Side-chain requirements for a minibinder against an archaeal HEPN domain protein

The site considered here, on a HEPN domain-containing protein from Archaea, poses a problem of mixed chemistry. Its largely helical surface sets aromatic and aliphatic side chains beside lysines and a glutamate, so a partner has to accommodate both groups that shed water readily and groups that are costly to bury.

The target sequence, possibly a single domain of the protein, was: MFKIAMGVSWYVKVVYEWYRECEKKGLSNCDKEAFRKFGYWRHEASHGSCYELWEKADEYFEKVGLDYRYPEYLDVNKFFCWPFKGELDYNEKVCRLLKEALRYAKENINDEFLKLHAKFLIKLIETAEKLKSGIICI

The 70-residue starting binder was: MSKLSKGEKVTAEDLKELKEKLEKGEATKEELLRVKQAPNTSDVLEKLFDEGIFTQKEVMKVAKAVYTVQ

Predicted complex (target, then binder):
């Protein structure tokens, strides 16, 4: 049905494009090959989990003085699909801020599942940084 | 209210065994609940992934089973 509508998905953009071309050729190992070649590049979480991560990340953004006056503010919030789903272009400062906020969330949330999401989202951002790629959030 | 996660810590071997049981359809609700209540499950899952012992799909399969158990 609408599995995407029931949750949030993140993809490292260049890997997603590679994956789609691989699938278009009818190959059966595209997901495994994408992980082997590029690393951790896709992640899913429920809307509720994403919202809770965002609340903690927003605490961090407030602590470091990041708000609507700064151009990075839109991008860091877009990562959590609020208020819009979309796509982030590669930006080194945004990636750094997101990783810092996710580390803060990981350290300040008592829910092991949310910690796992934060840990793996950091890995996804690291893959995006390595490849200098944008991130799709839908 | 009180959300004391008093569960006993899990080991990498515990999660390897649980993964095998999940693959065979043999994991029990009680086993899943015990792992859910453990304070270090996310750390051990991450370590197993980092060491190449679990794939991404295996980590998420175990995590999904554990954290959706009622």
């Amino acid at each position: 049905m609408f599995k995407i509508a029931m949750g949030v998905s993140w993809y490292v953009k260049v890997v997603y494009e590679w994956y789609r071309e691989c699938e278009k050729k009818g190959l059966s190992n595209c997901d495994k090959e994408a992980f082997r070649k590029f690393g951790y590049w896709r992640h899913e979480a429920s809307h509720g989990s994403c919202y809770e991560l965002w609340e903690k990340a927003d605490e961090y953004f407030e602590k470091v003085g990041l708000d609507y006056r700064y151009p990075e503010y839109l991008d860091v919030n877009k990562f959590f699909c609020w208020p819009f789903k979309g796509e982030l272009d590669y930006n080194e400062k945004v990636c750094r801020l997101l990783k810092e906020a996710l580390r803060y969330a990981k350290e300040n949330i008592n829910d092991e599942f949310l910690k796992l999401h934060a840990k793996f989202l950091i890995k996804l951002i690291e893959t995006a940084e390595k490849l200098k790629s944008g991130i799709i959030c839908i | 209210m009180s959300k004391l996660s008093k569960g006993e810590k899990v080991t990498a071997e515990d999660l390897k065994e649980l993964k095998e049981k999940l693959e065979k359809g043999e994991a029990t609700k009680e086993e899943l609940l015990r792992v859910k209540q453990a304070p270090n499950t996310s750390d051990v899952l991450e370590k197993l992934f980092d060491e190449g012992i679990f794939t991404q799909k295996e980590v998420m399969k175990v995590a999904k089973a554990v954290y959706t158990v009622q």

All structures and outcomes described here were computed, and no affinity was measured. The starting binder had no reliable predicted placement on the target. Each variant introduced substitutions into the working design, the best binder up to that point, and was compared with it.

With proline in place of Lys6 and phenylalanine in place of Met60, predicted affinity rose sharply, and this variant became the working design. Phe60, on the binder's fourth helix, lay against the target's His43, Phe113, Leu116, His117 and Phe120, whereas Pro6 sat in a loop and made no persistent contact. A broad, rigid ring plausibly suited this patch better than a flexible methionine, although the two substitutions were not separated.

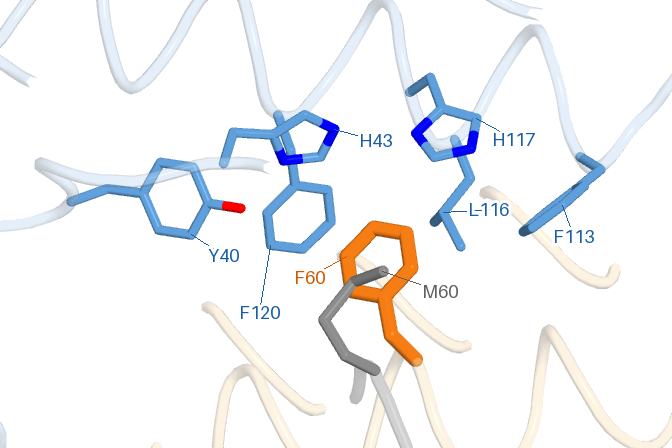
Phenylalanine (orange) in place of Met60 (gray), with target residues in blue, including His43, Phe113, Leu116, His117 and Phe120. Dashes in these pictures mark polar contacts in a single prediction; the text follows the consensus of the predictions, so the two can differ.

Leucine in place of Met1, together with aspartate in place of Gln56, made the modelled interaction stronger, and both were carried forward. Neither residue at position 1 engaged the target. On the fourth helix, Gln56 had hydrogen bonded to the target's Tyr40 and to the backbone of its Arg42; Asp56 gave up these bonds and kept only the packing against Tyr40. The contacts therefore did not explain the gain.

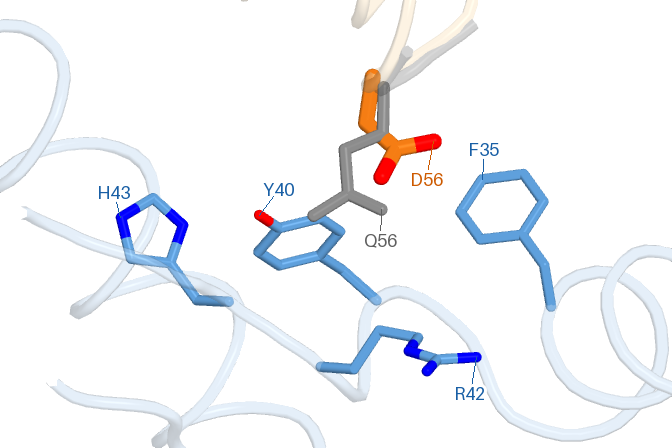
Aspartate in place of Gln56, with the target's Phe35, Tyr40, Arg42 and His43.

Glycine in place of Ala38 lowered predicted affinity and was not retained. This loop alanine had only grazed the target's Glu112, and glycine made no lasting contact. So marginal a loss was an incomplete explanation, and the added flexibility of glycine may also have loosened the approach to the third helix.

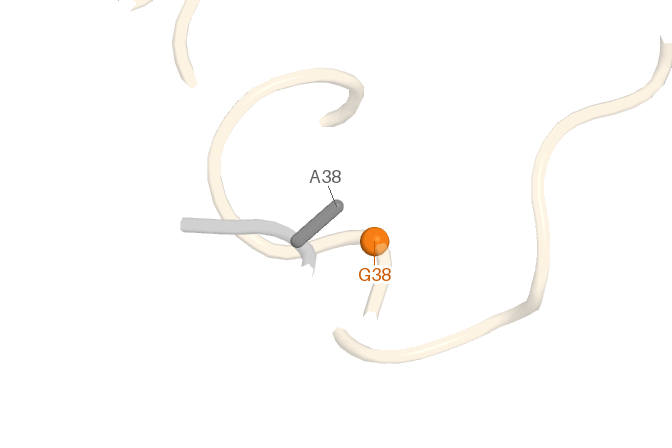
Glycine in place of Ala38, with no target residue near enough to be drawn.

A variant with lysine in place of Leu45 and alanine in place of Lys64 was expected to be a much weaker binder. It could no longer be placed reliably on the target. Leu45, on the third helix, had rested against the target's Leu116, while Lys64 had merely brushed its Phe113. Putting a charge into a leucine-to-leucine contact seemed the likelier cause, but neither substitution was examined alone.

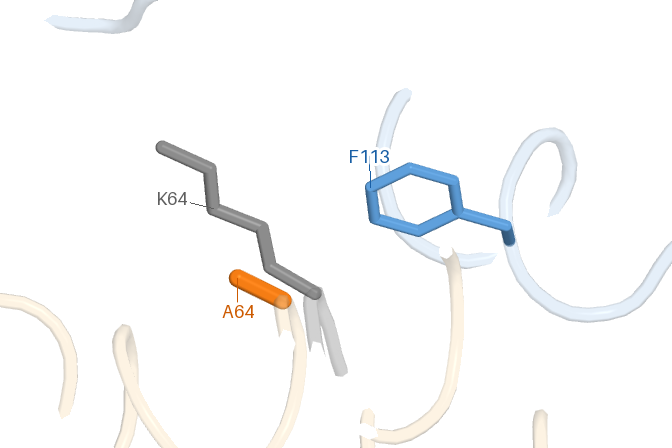
Alanine in place of Lys64 near the target's Phe113, with the variant overlaid on the earlier design's pose.

Computed binding went down steeply with alanine in place of Ser42 and lysine in place of Phe60. Ala42, on the third helix, preserved the serine's packing and its backbone hydrogen bond to the target's Glu112, but lacked the hydroxyl for the side-chain bond. Lys60 abandoned the aromatic patch for a salt bridge with the target's Glu44. The binder's Val59 also lost the target's Leu116, and its Asp56 came near the target's similarly charged Asp31. The new ion pair apparently could not offset these changes.

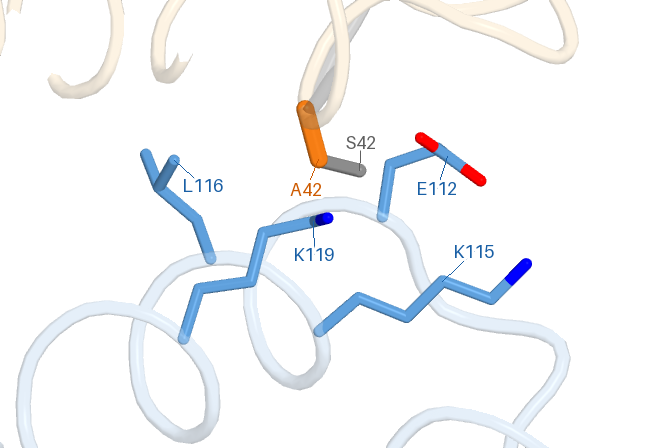
Alanine in place of Ser42, with the target's Glu112, Lys115, Leu116 and Lys119.

Lysine in place of Thr41, combined with glutamate in place of Ser42, made the modelled interaction far weaker. No dependable arrangement of the complex remained. Both original residues had hydrogen bonded through their backbones to the target's Glu112. Long, charged side chains may have obstructed this close approach, and a glutamate at position 42 would have faced a like charge.

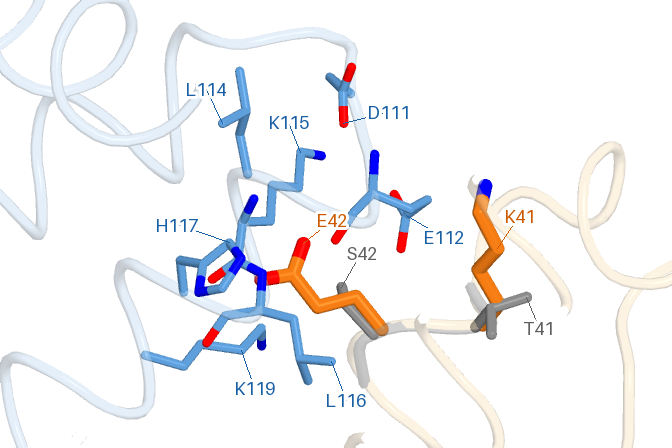
Lysine in place of Thr41 and glutamate in place of Ser42, overlaid on the earlier design's pose near the target's Glu112, Lys115, Leu116 and Lys119.

Valine in place of Phe60 caused a large fall in predicted affinity. The binder's position became uncertain, and this time a single substitution was responsible. Valine is nonpolar but short, and presumably could not span the patch from the target's His43 to its Phe120. Hydrophobicity alone thus appeared insufficient at this position.

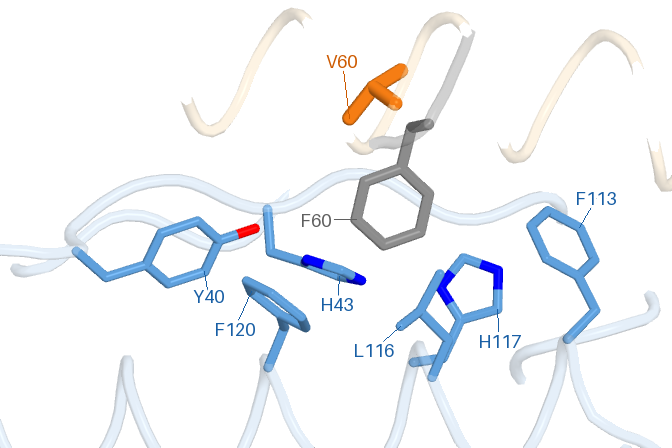
Valine in place of Phe60, with the target's His43, Phe113, Leu116, His117 and Phe120.

Tyrosine in place of Asp43 and alanine in place of Asp56 were together expected to hurt binding considerably. Asp43 had formed a salt bridge with the target's Lys119, whereas Tyr43 found no stable partner. Ala56 kept the contact with the target's Tyr40 and added one with Phe120. Elsewhere, the binder's Ser42 lost its backbone bond to Glu112, and Leu45 and Val59 lost their packing on the target's Leu116 and Phe120, respectively. Removing the ion pair may have let the helices shift, though either substitution could have contributed.

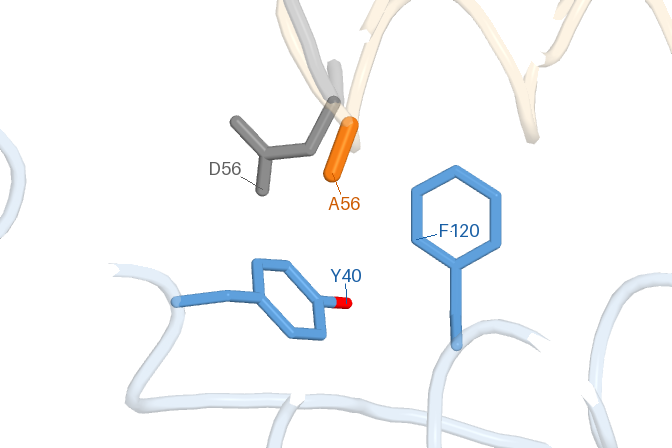
Alanine in place of Asp56, with the target's Tyr40 and Phe120.

With methionine in place of Phe49, computed binding dropped markedly. From the third helix, the phenylalanine had contacted the target's Phe35, Phe120 and Lys123; methionine kept Phe120 but exchanged the others for Tyr40. New contacts arose, including a salt bridge from the binder's Asp56 to the target's Arg42, while the binder's Ser42 lost its hydrogen bonds to Glu112. This suggested that the ring had helped to seat the whole helix.

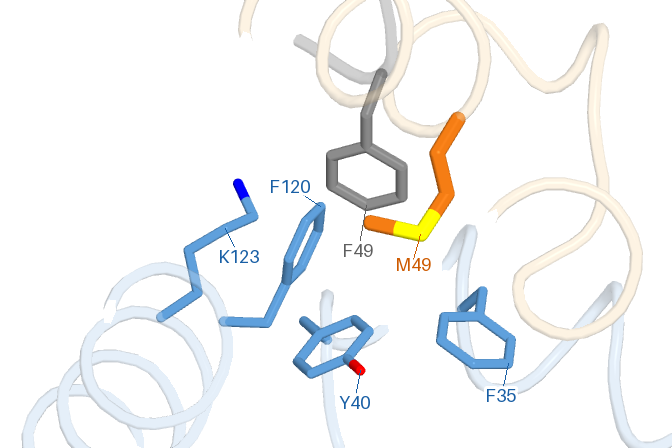
Methionine in place of Phe49, with the target's Phe35, Tyr40, Phe120 and Lys123.

Tyrosine in place of Ser42 gave what was expected to be a far weaker binder. The complex lacked a well-defined geometry. Serine had fitted closely among the target's Glu112, Leu116 and Lys119, and although tyrosine also carries a hydroxyl, its ring was probably too large for that space.

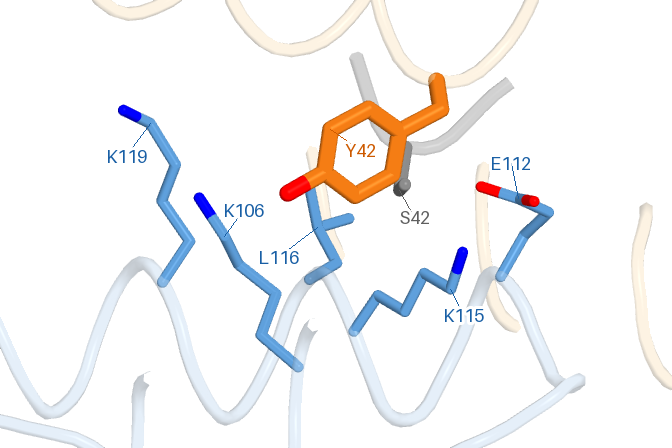
Tyrosine in place of Ser42, with the target's Glu112, Lys115, Leu116 and Lys119.

Alanine in place of Arg34 raised predicted affinity, and the variant became the working design. Neither side chain at this position on the second helix touched the target consistently, so the contacts offered no explanation. Alanine's preference for helices, or the removal of a positive charge from a binder facing lysines, might have helped indirectly.

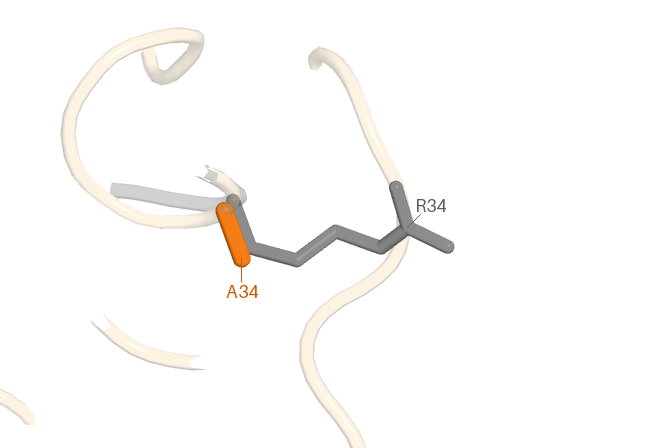
Alanine in place of Arg34, with no target residue close enough to appear.

The modelled interaction became much weaker with tyrosine in place of Phe49 and leucine in place of Asp56. The binder no longer settled in a reliable position. Tyrosine added a polar hydroxyl to a ring that had lain against the target's Phe35 and Phe120, while leucine removed a charge beside its Tyr40. Their effects could not be separated.

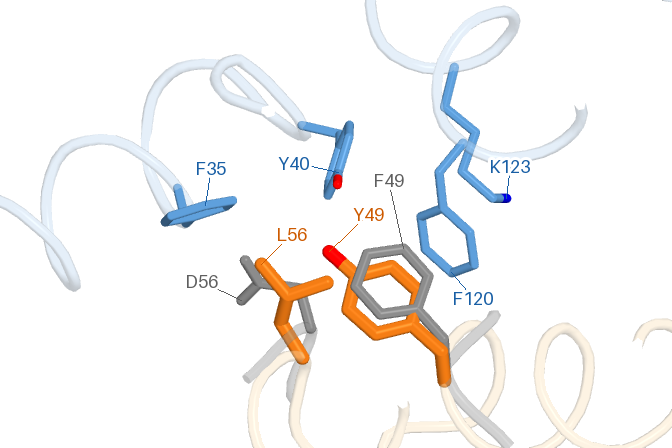
Tyrosine in place of Phe49 and leucine in place of Asp56, with the target's Phe35, Tyr40, Phe120 and Lys123.

Glutamine in place of Glu46, paired with leucine in place of Ala63, sent computed binding sharply down. Again no trustworthy placement emerged. Glu46 had formed salt bridges with the target's Lys119 and Lys123, which a neutral amide cannot reproduce. Ala63 had sat against the target's Phe113, where leucine may have been too bulky. Either change might have sufficed.

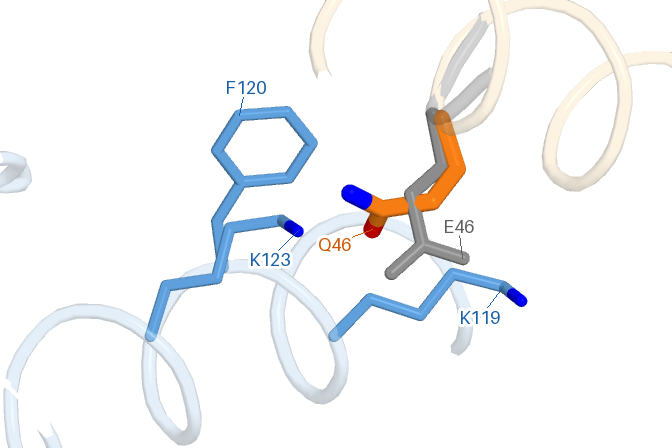
Glutamine in place of Glu46, overlaid on the earlier design's pose, with the target's Lys119, Phe120 and Lys123.

For glutamate in place of Asp56 and asparagine in place of Phe60, predicted affinity fell a long way. The longer Glu56 reached the target's Phe35 and formed a salt bridge with its Arg42, but Asn60 made no sustained contact. The binder's Val59 and Ala63 lost the target's Leu116 and Phe113, and its Lys57 approached the positive Arg42. As with valine, loss of the ring was the probable cause.

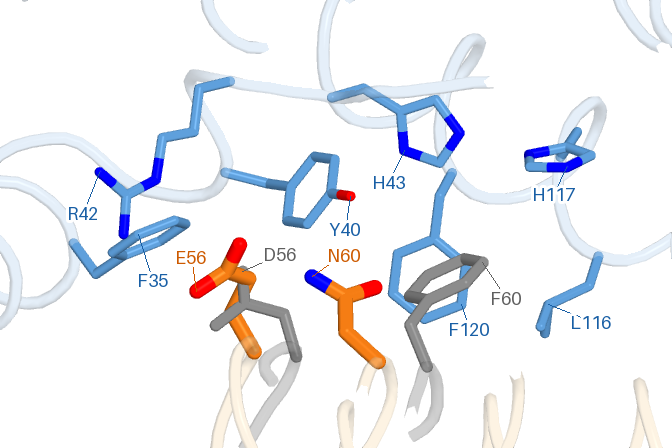
Glutamate in place of Asp56 and asparagine in place of Phe60, with target residues including Phe35, Tyr40, Arg42, Leu116 and Phe120.

Asparagine in place of Thr41 was expected to hurt binding substantially. Asn41 still touched the target's Glu112, but the backbone hydrogen bond disappeared, and the binder's Ser42 lost contact with the target's Lys119. Since a side-chain change removed a backbone bond, threonine probably helped to hold this end of the third helix in a suitable geometry.

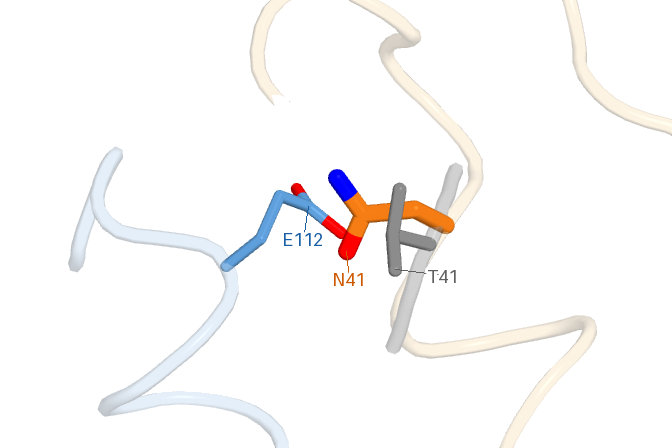
Asparagine in place of Thr41, with the target's Glu112.

Tyrosine in place of Phe49, with serine in place of Asp50, greatly weakened the modelled interaction. Tyr49 kept the target's Phe120 and Lys123 but lost Phe35, and Ser50 only skimmed Lys123, with which aspartate had formed a salt bridge. The binder's Thr41 also lost its bond to Glu112. Both variants containing Tyr49 had thus fared poorly, although neither isolated it.

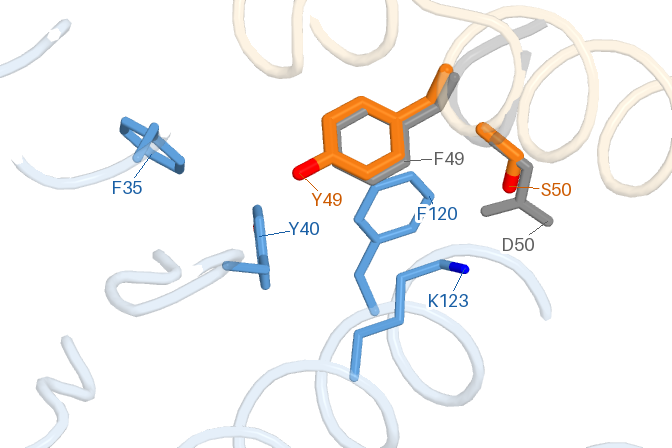
Tyrosine in place of Phe49 and serine in place of Asp50, with the target's Phe35, Tyr40, Phe120 and Lys123.

Glutamine in place of Thr41 and asparagine in place of Phe60 brought a large drop in computed binding. Gln41 touched the target's Glu112 without the backbone hydrogen bond, and Asn60 again left the aromatic patch unengaged. The binder's Asp56 and Lys57 moved near like charges, the target's Asp31 and Arg42. Earlier single substitutions had shown both positions to be sensitive, so both probably contributed.

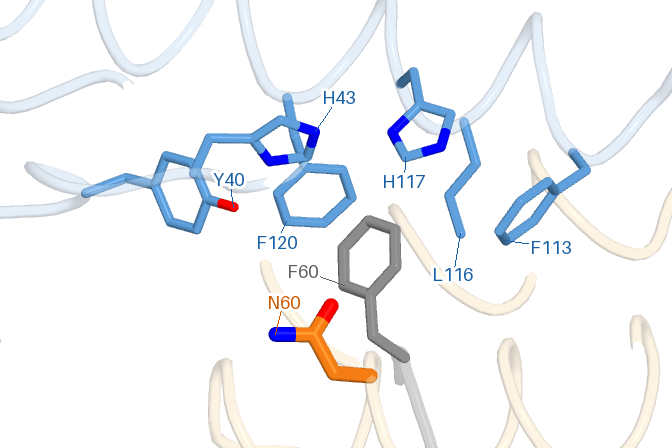
Asparagine in place of Phe60, with the target's His43, Phe113, Leu116, His117 and Phe120.

The best design overall carried Leu1, Pro6, Ala34, Asp56 and Phe60. It had a confidently modelled interface and was expected to be a much stronger binder than the starting sequence.

Its sequence was: LSKLSPGEKVTAEDLKELKEKLEKGEATKEELLAVKQAPNTSDVLEKLFDEGIFTDKEVFKVAKAVYTVQ

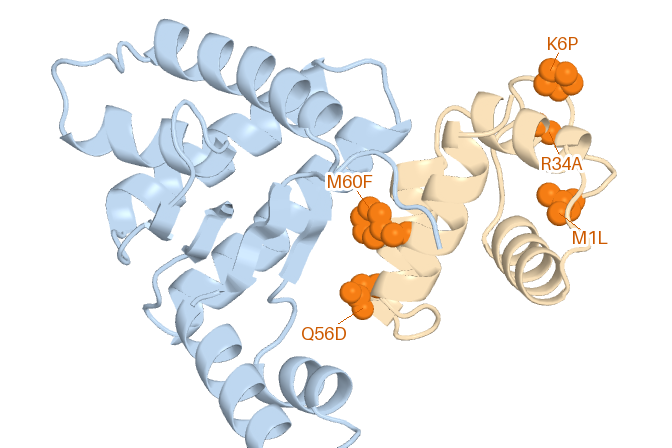
The final complex, with the target in pale blue, the binder in pale orange and the side chains that differ from the start as orange spheres.

The predictions favored a nonpolar center presented by the binder's third and fourth helices. Phenylalanine was preferred at position 60, against the target's His43, Phe113, Leu116, His117 and Phe120, and at position 49, against its Phe35, Phe120 and Lys123. The binder's Leu45, Val59, Ala63 and Tyr67 extended this surface, with Asp56 beside the target's Tyr40, though their individual contributions were not established.

At the rim, the predictions favored small hydroxyl-bearing residues, the binder's Thr41 and Ser42, for hydrogen bonding to the target's Glu112. They also favored keeping the binder's Asp43, Glu46 and Asp50 opposite the target's Lys119 and Lys123, although each acid was replaced only alongside another substitution. The changes to avoid, on this computed evidence, were smaller, more flexible or polar replacements for either phenylalanine, larger residues at positions 41 and 42, and loss of the acidic charges facing the lysines. New salt bridges elsewhere never compensated in variants that gave up a phenylalanine.